# Nanobody substitutions at the SicP interface

The target was the chaperone protein SicP from Enterobacterales.

Target sequence: MSQYIKQQILFLSKQLGIDVFLDDKQQAILLIDGVHPISIRLVDGVWQFHAMICYASDVMDSNGIYKKILSVNISEQEYGGGGLCLDESANAILYILNPTCNDHAEDLYNKLNGFVNRVDAIREMVL

Starting nanobody, numbered sequentially along the chain: EVQLLESGGGEVQPGGSLRLSCAASGFSFISRKMHWYRQAPGKQREWVSTIRRSGRAYYASSVKGRFTISRDNAKNTLYLQMSSLRAEDTAVYYCAKVKVTNLGEPPPTYWGQGTLVTVKP

Computed backbone of the complex, before any changes:
Amino acid sequence: MSQYIKQQILFLSKQLGIDVFLDDKQQAILLIDGVHPISIRLVDGVWQFHAMICYASDVMDSNGIYKKILSVNISEQEYGGGGLCLDESANAILYILNPTCNDHAEDLYNKLNGFVNRVDAIREMVL
Amino acid sequence: EVQLLESGGGEVQPGGSLRLSCAASGFSFISRKMHWYRQAPGKQREWVSTIRRSGRAYYASSVKGRFTISRDNAKNTLYLQMSSLRAEDTAVYYCAKVKVTNLGEPPPTYWGQGTLVTVKP
């Protein structure tokens, strides 16, 4: 793990007031607002973020929600850089983003804050 | 250090109105939701209302249509506008915010000191 990655994790930990650490799969999972798991993960030395939007079983019209997802993914290609996905094994809709982080210590925190804002916006559009 | 400070409580006649405020400081911007709870004498603390950073609001059925939650993100201030107050609304009102944690840890709730609302019988 590179030195700037360690500094990014340390900065995030200080901002959150907790000890954030990566497990043996290079992942940390944070619980936002007591109910929303958000994953940060290193994949080949670069960050990847995951958030669950909803379980597919929680919607009355599953075909309607898939149409909304496909529509949101068009605009997401232009602006957000992430994508909405169906995880069939969990029957869950996920939002996944590979943020473009620089090597400054604060950038992981800044990108994660932006990601959480985007997840909130996506939940408003889809649900 | 996280601080939540409620104000605006007092005595009011049935049918009256009050506006509560909660000044918040010292916490991460990643947490998005803020809450109001209340505790009547001799009862358990109960959820009243929740607001997201976007302004979307949720209410307990006992207060829906009478209470309005709002927030000013620039001032880090949470509000509860209470109207058509009833004797059963008498309680200490608390604002609350849930800490960001690692998954698998019980997430603690930050609480204010509370502000007393008394609706005279």

Each effect reported here rested on a computed assessment of a predicted complex, so neither structures nor outcomes were measured.

## CDR3 along the target strand

The double substitution N102L+L103I in CDR3 was computed to be unfavorable. In the starting design, binder N102 hydrogen-bonded to the backbone of target D19, while binder L103 paired backbones with target I29 and packed against it. A leucine side chain cannot donate the bond to D19, which may have mattered, but the variant had no reliable pose and neither substitution could be singled out. The starting design remained the incumbent, the best design so far.

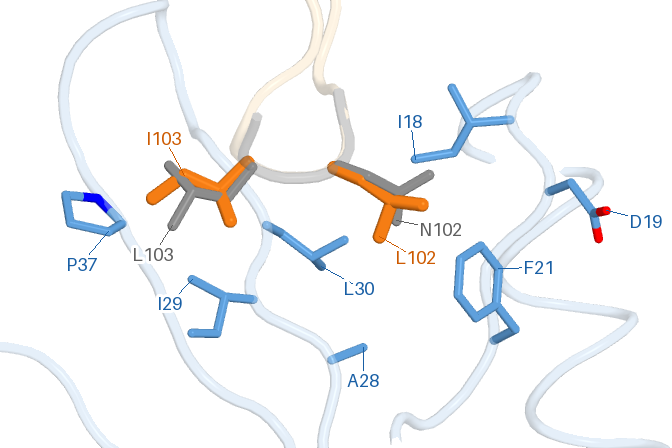
N102L+L103I near target D19, I29 and P37, with old side chains in gray, new ones in orange and target residues in blue. In every panel, a dashed line is a polar contact in that particular model; the text follows the consensus of the predictions, so the two can differ.

## Around target D33

K33Y, in CDR1, was computed to be favorable and became the incumbent. The lysine had made a backbone hydrogen bond to target D33 and rested against that residue. Tyrosine kept both contacts and added a hydrogen bond to target H36. Reaching the histidine with a polar group was apparently worth more than keeping a positive charge beside the aspartate.

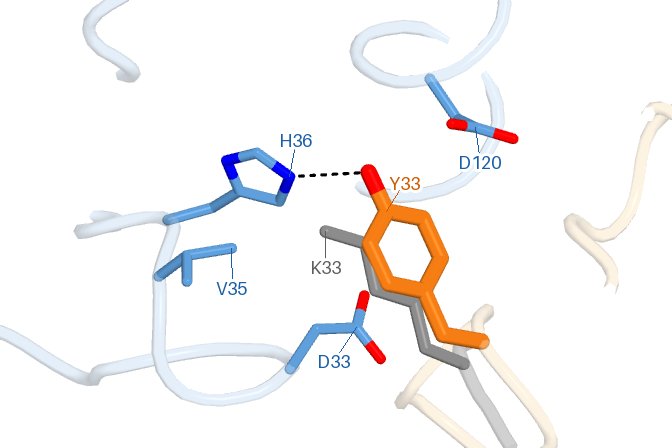
K33Y with target D33, V35, H36 and D120.

The prediction for V98H, in CDR3, was unfavorable, and valine stayed. Binder V98 had packed against target D33, whereas the histidine variant could not be placed on the target with confidence. A larger, more polar ring may have fitted poorly in a space suited to a compact side chain.

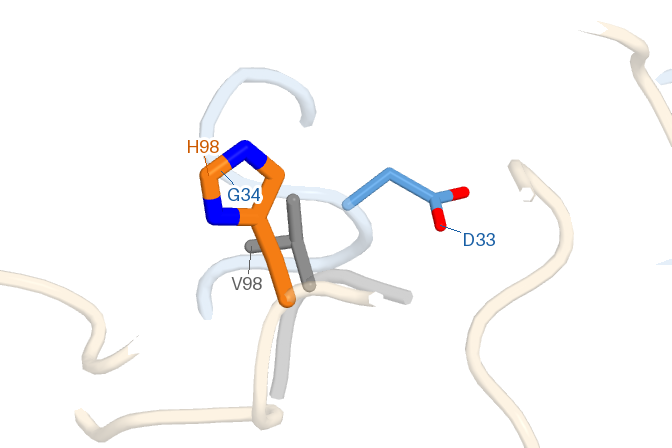
V98H beside target D33 and G34.

## CDR1 and CDR3 near target residues 15 to 18 and L31

Together, S28T+T101E were computed to be strongly unfavorable and were dropped. Binder S28 in CDR1 had only grazed target Q15, L16 and Y109, while binder T101 in CDR3 had shared a backbone hydrogen bond with target L31. The variant yielded no dependable complex. Placing a carboxylate beside that hydrophobic strand residue could have been costly, although the change at position 28 may also have contributed.

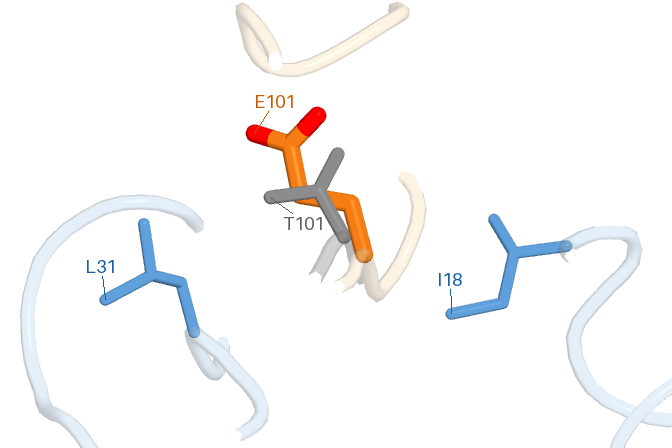
T101E with target I18 and L31.

F27Y+K99N came out as neutral in the computation, leaving the incumbent in place. Neither aromatic residue at CDR1 position 27 made steady contact with SicP. In CDR3, K99 had hydrogen-bonded to the backbone of target G17, and the shorter asparagine merely brushed target L16, G17, I18 and L31. Binder T101 gained packing against target L31 as binder P107 lost its contact with target G34, so gains and losses may have offset one another.

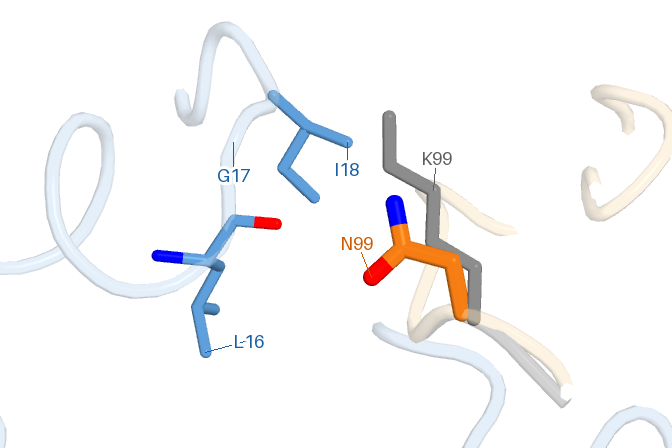
K99N beside target L16, G17 and I18.

The CDR1 pair S28N+S31R was computed to be unfavorable and was not kept. Both serines had been marginal contacts, S28 near target Q15, L16 and Y109, and S31 near target I32 and D33. The asparagine skimmed only Y109, and the arginine found no consistent partner. In addition, binder I30 lost its packing against target L112, and binder R32 its backbone hydrogen bond to target D33. This suggested that residues with little contact of their own can influence how their neighbors sit.

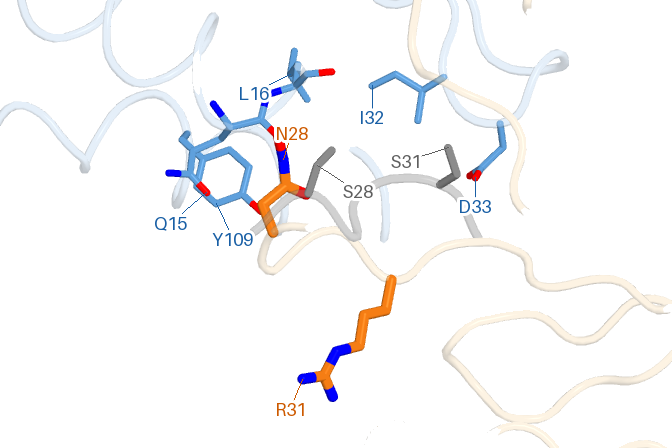
S28N+S31R with target Q15, L16, I32, D33 and Y109.

## Target I32 to H36

For Y33R, the computed effect was neutral, and tyrosine was retained. Arginine at this CDR1 position reproduced the backbone hydrogen bond and packing with target D33, as well as the hydrogen bond to target H36. Lysine, with the same charge, had lacked the H36 bond. Reach and hydrogen-bonding geometry therefore seemed more important here than charge or aromaticity.

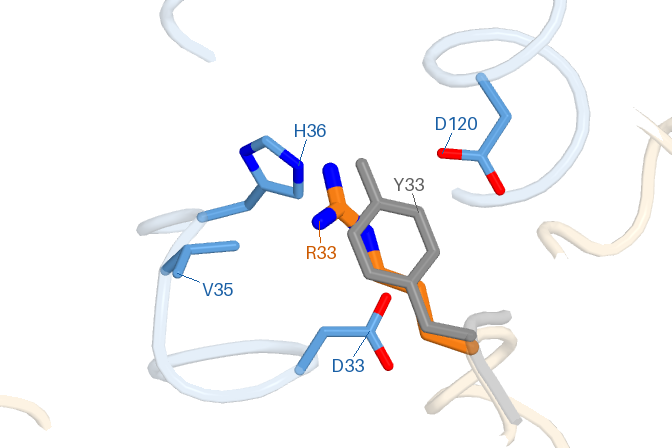
Y33R with target D33, V35, H36 and D120.

Combining R32Y+V98H gave a strongly unfavorable prediction, and the incumbent stood. Binder R32 in CDR1 had made a backbone hydrogen bond to target D33, hydrogen-bonded to target N113 and N117, and lain against target V116. Binder V98 had packed against D33. No trustworthy pose emerged for the variant. Since V98H alone had cost less on the same incumbent, the rigid tyrosine ring probably added a penalty, at least in this pairing.

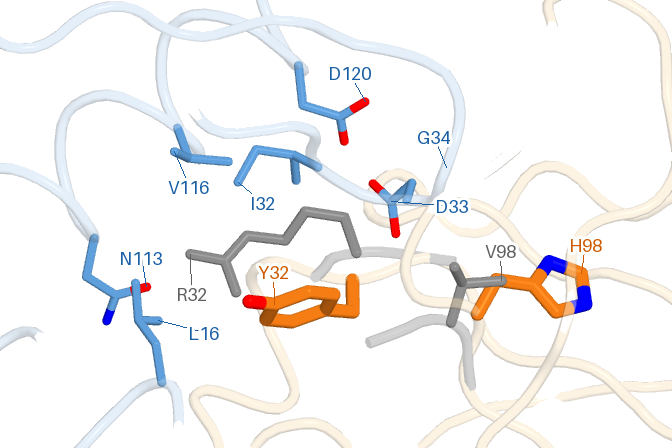
R32Y+V98H laid onto the earlier design's pose, with target D33, G34, N113, V116 and D120.

V100Y was computed to be strongly unfavorable and was discarded. This CDR3 valine had nestled against target L16 and I32, a good chemical match for a small aliphatic side chain. With tyrosine, the binder had no well-defined position on the target. The likeliest reading was that this hydrophobic patch lacked room for a large ring with a polar tip.

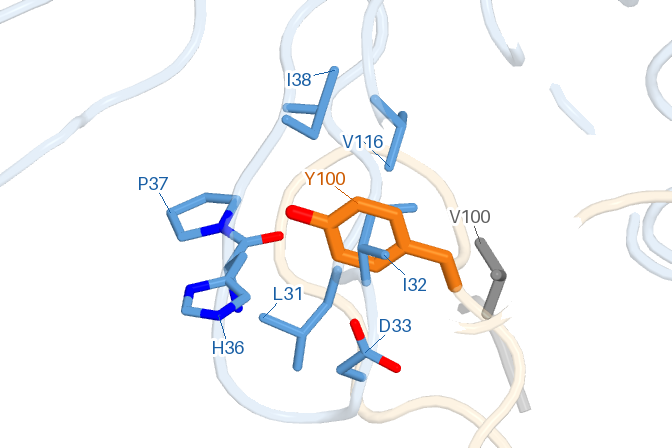
V100Y laid onto the earlier design's pose, with target L31, I32, D33 and H36.

## The target loop from G17 to D19

The CDR3 substitution N102T proved unfavorable in the computation, so asparagine stayed. Its hydrogen bond to the backbone of target D19 gave way to glancing contacts between threonine and target I18, D19, I29 and L30. Binder K99 also lost its bond to the backbone of target G17, and binder P107 its packing against target G34. Threonine is polar but shorter and branched near the backbone, and it may have been unable to hold CDR3 against this loop.

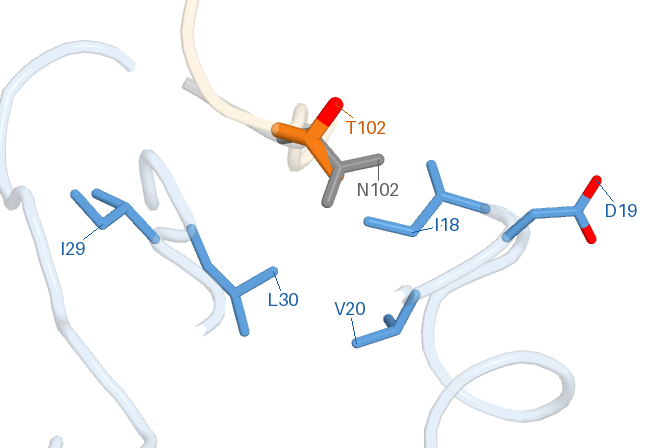
N102T with target I18, D19, V20, I29 and L30.

## CDR1 between the target helix and H36

R32L was computed to be favorable, and it joined K33Y in the incumbent. Leucine kept the backbone hydrogen bond to target D33, gave up the arginine's hydrogen bonds to target N113 and N117, and packed against target D120 as well as V116. In CDR2, binder R53 picked up a hydrogen bond to N113, while binder S54 lost one to target E124. A medium-sized aliphatic residue plausibly suited the helix surface around V116, with another arginine taking over part of the polar role.

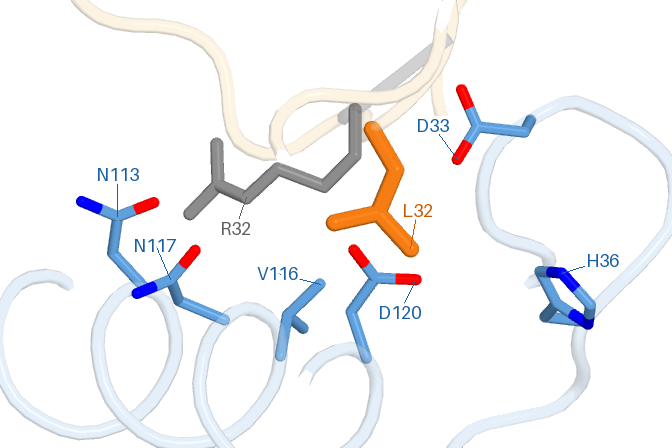
R32L with target D33, N113, V116, N117 and D120.

With Y33H, the computed effect was unfavorable, and tyrosine again remained. Histidine preserved the backbone hydrogen bond and packing with target D33 but made no bond to target H36, perhaps because it was too short. This matched the other variants at binder position 33: tyrosine and arginine reached H36 and fared alike, whereas lysine and histidine missed it and ranked below tyrosine.

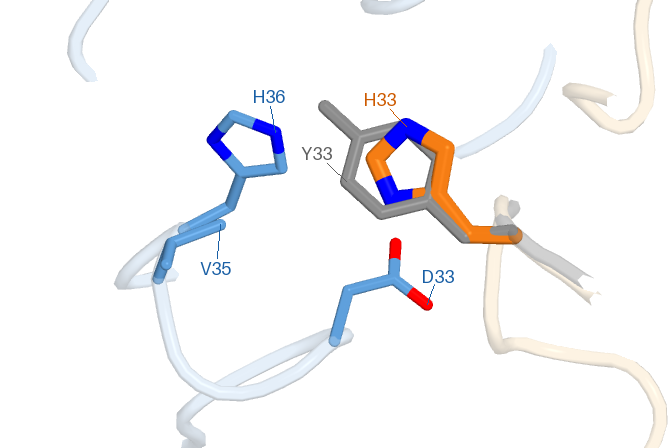
Y33H beside target D33, V35 and H36.

## CDR1 near target K14 to L16 and Y109

F27V made no appreciable difference to the prediction and was not carried forward. The binder's phenylalanine had only skimmed target K14 and Q15, and valine made no lasting contact. Binder I30 lost its packing against target V116 without evident cost. Position 27 appeared to contribute little to the interface.

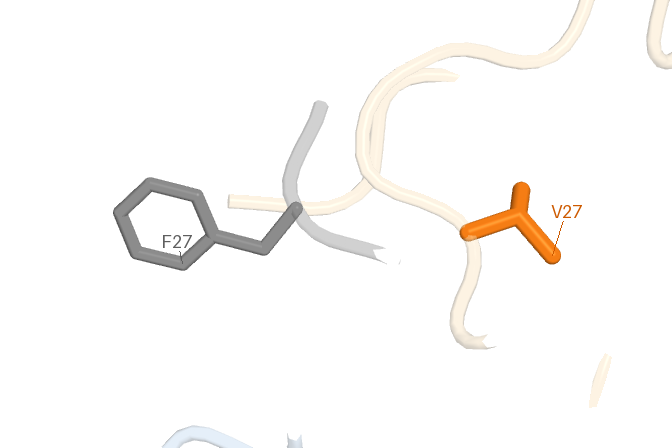
F27V with the old binder laid onto the new pose and no target residue close enough to be drawn.

The substitution I30L was computed to be neutral, so isoleucine stayed. In the incumbent, binder I30 packed against target I32, Y109, L112, N113 and V116. Leucine covered nearly the same surface, exchanging V116 for target L16. This largely hydrophobic site seemed to accept either branching pattern in an aliphatic side chain of that size.

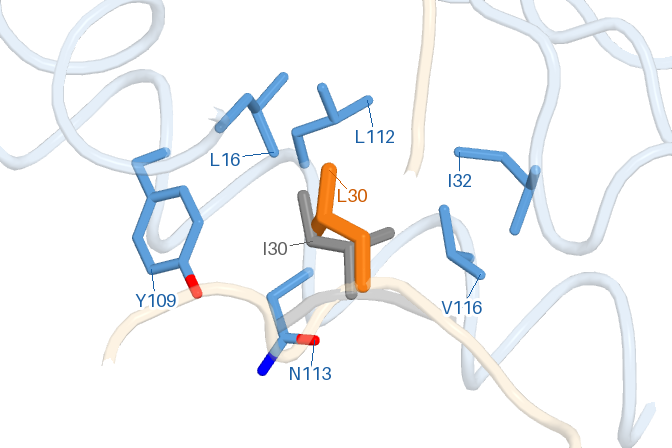
I30L among target L16, I32, Y109, L112, N113 and V116.

## CDR2 and the acidic end of the helix

In CDR2, R52G was computed to be unfavorable and was set aside. The arginine had formed salt bridges with target D120 and E124, which lie about one helical turn apart. Glycine had no steady contact with the target, and binder I30 also lost its packing against target V116. Lost charge pairing was the simplest explanation, although glycine may have loosened the loop too.

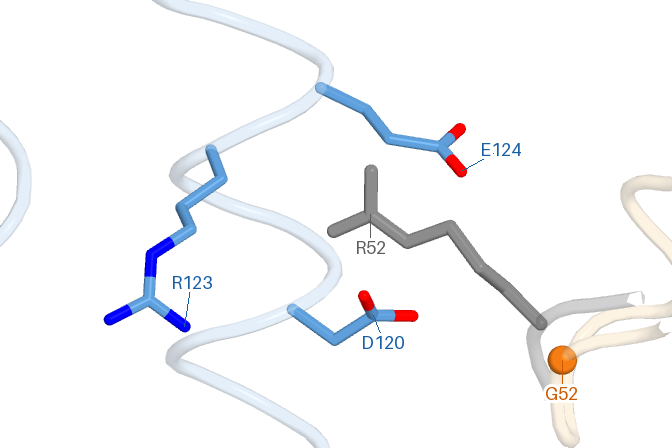
R52G with target D120, R123 and E124.

## Target Y109 and the strand surface at P37

F29N+L103Y was computed to be favorable and became the incumbent. In CDR1, binder F29 had made a backbone hydrogen bond to target Y109, while asparagine only lightly touched target Y109 and N113. In CDR3, Y103 kept the leucine's backbone pairing with target I29 and its packing against target I29 and L31, and extended to target P37. Binder I30 also regained contact with target L16. Aromatic rings often pack well against proline, which offered one explanation, but neither substitution was tried alone, so the credit belonged to the pair.

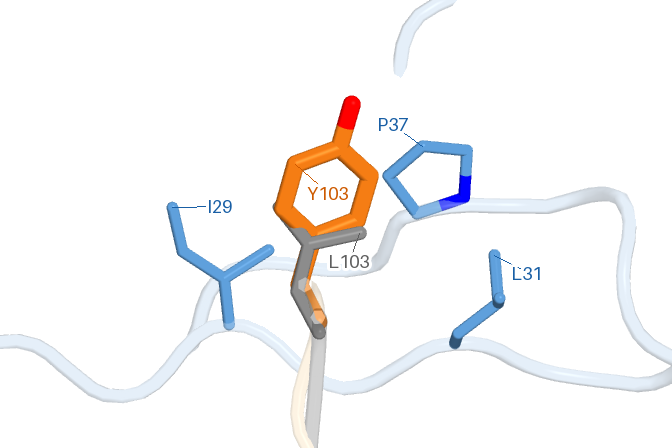
L103Y with target I29, L31 and P37.

## The whole interface

The best design overall carried F29N+R32L+K33Y+L103Y. Relative to the start, it was computed to be strongly favorable, and its interface was predicted with confidence.

Final sequence: EVQLLESGGGEVQPGGSLRLSCAASGFSNISLYMHWYRQAPGKQREWVSTIRRSGRAYYASSVKGRFTISRDNAKNTLYLQMSSLRAEDTAVYYCAKVKVTNYGEPPPTYWGQGTLVTVKP

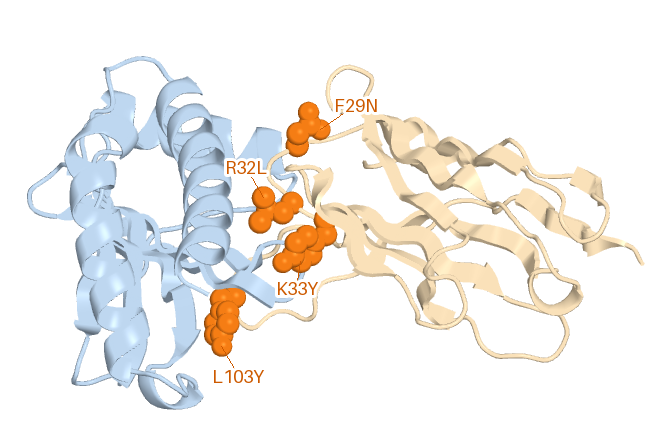
The whole final complex, with the target in pale blue, the binder in pale orange and side chains that differ from the start as orange spheres.

In CDR1, the predictions favored isoleucine or leucine at position 30, against the hydrophobic surface around target L16 and L112, and leucine at 32, against target V116 and D120. Position 33 did best with a side chain able to hydrogen-bond to target H36, either tyrosine or arginine. In CDR2, they favored keeping R52 opposite target D120 and E124. Binder R56 also paired with E124, and binder R53 bonded to target N113 and N117, though neither arginine was varied.

In CDR3, the favored arrangement paired the backbones of T101 and Y103 with target L31 and I29. It kept compact valines at 98 and 100 and an asparagine at 102 to reach the backbone of target D19. Tyrosine at 103, favored in combination with binder N29, extended the packing to target P37.

The predictions argued against bulky rings at binder positions 98 and 100, replacing N102 with threonine, and removing the R52 side chain. T101E, R32Y and S28N+S31R also warranted caution, although the evidence came only from double substitutions. Overall, the modelled SicP surface favored closely fitted aliphatic side chains at the center, backbone pairing along its strand, and polar groups long enough to reach H36 and the acidic end of its helix.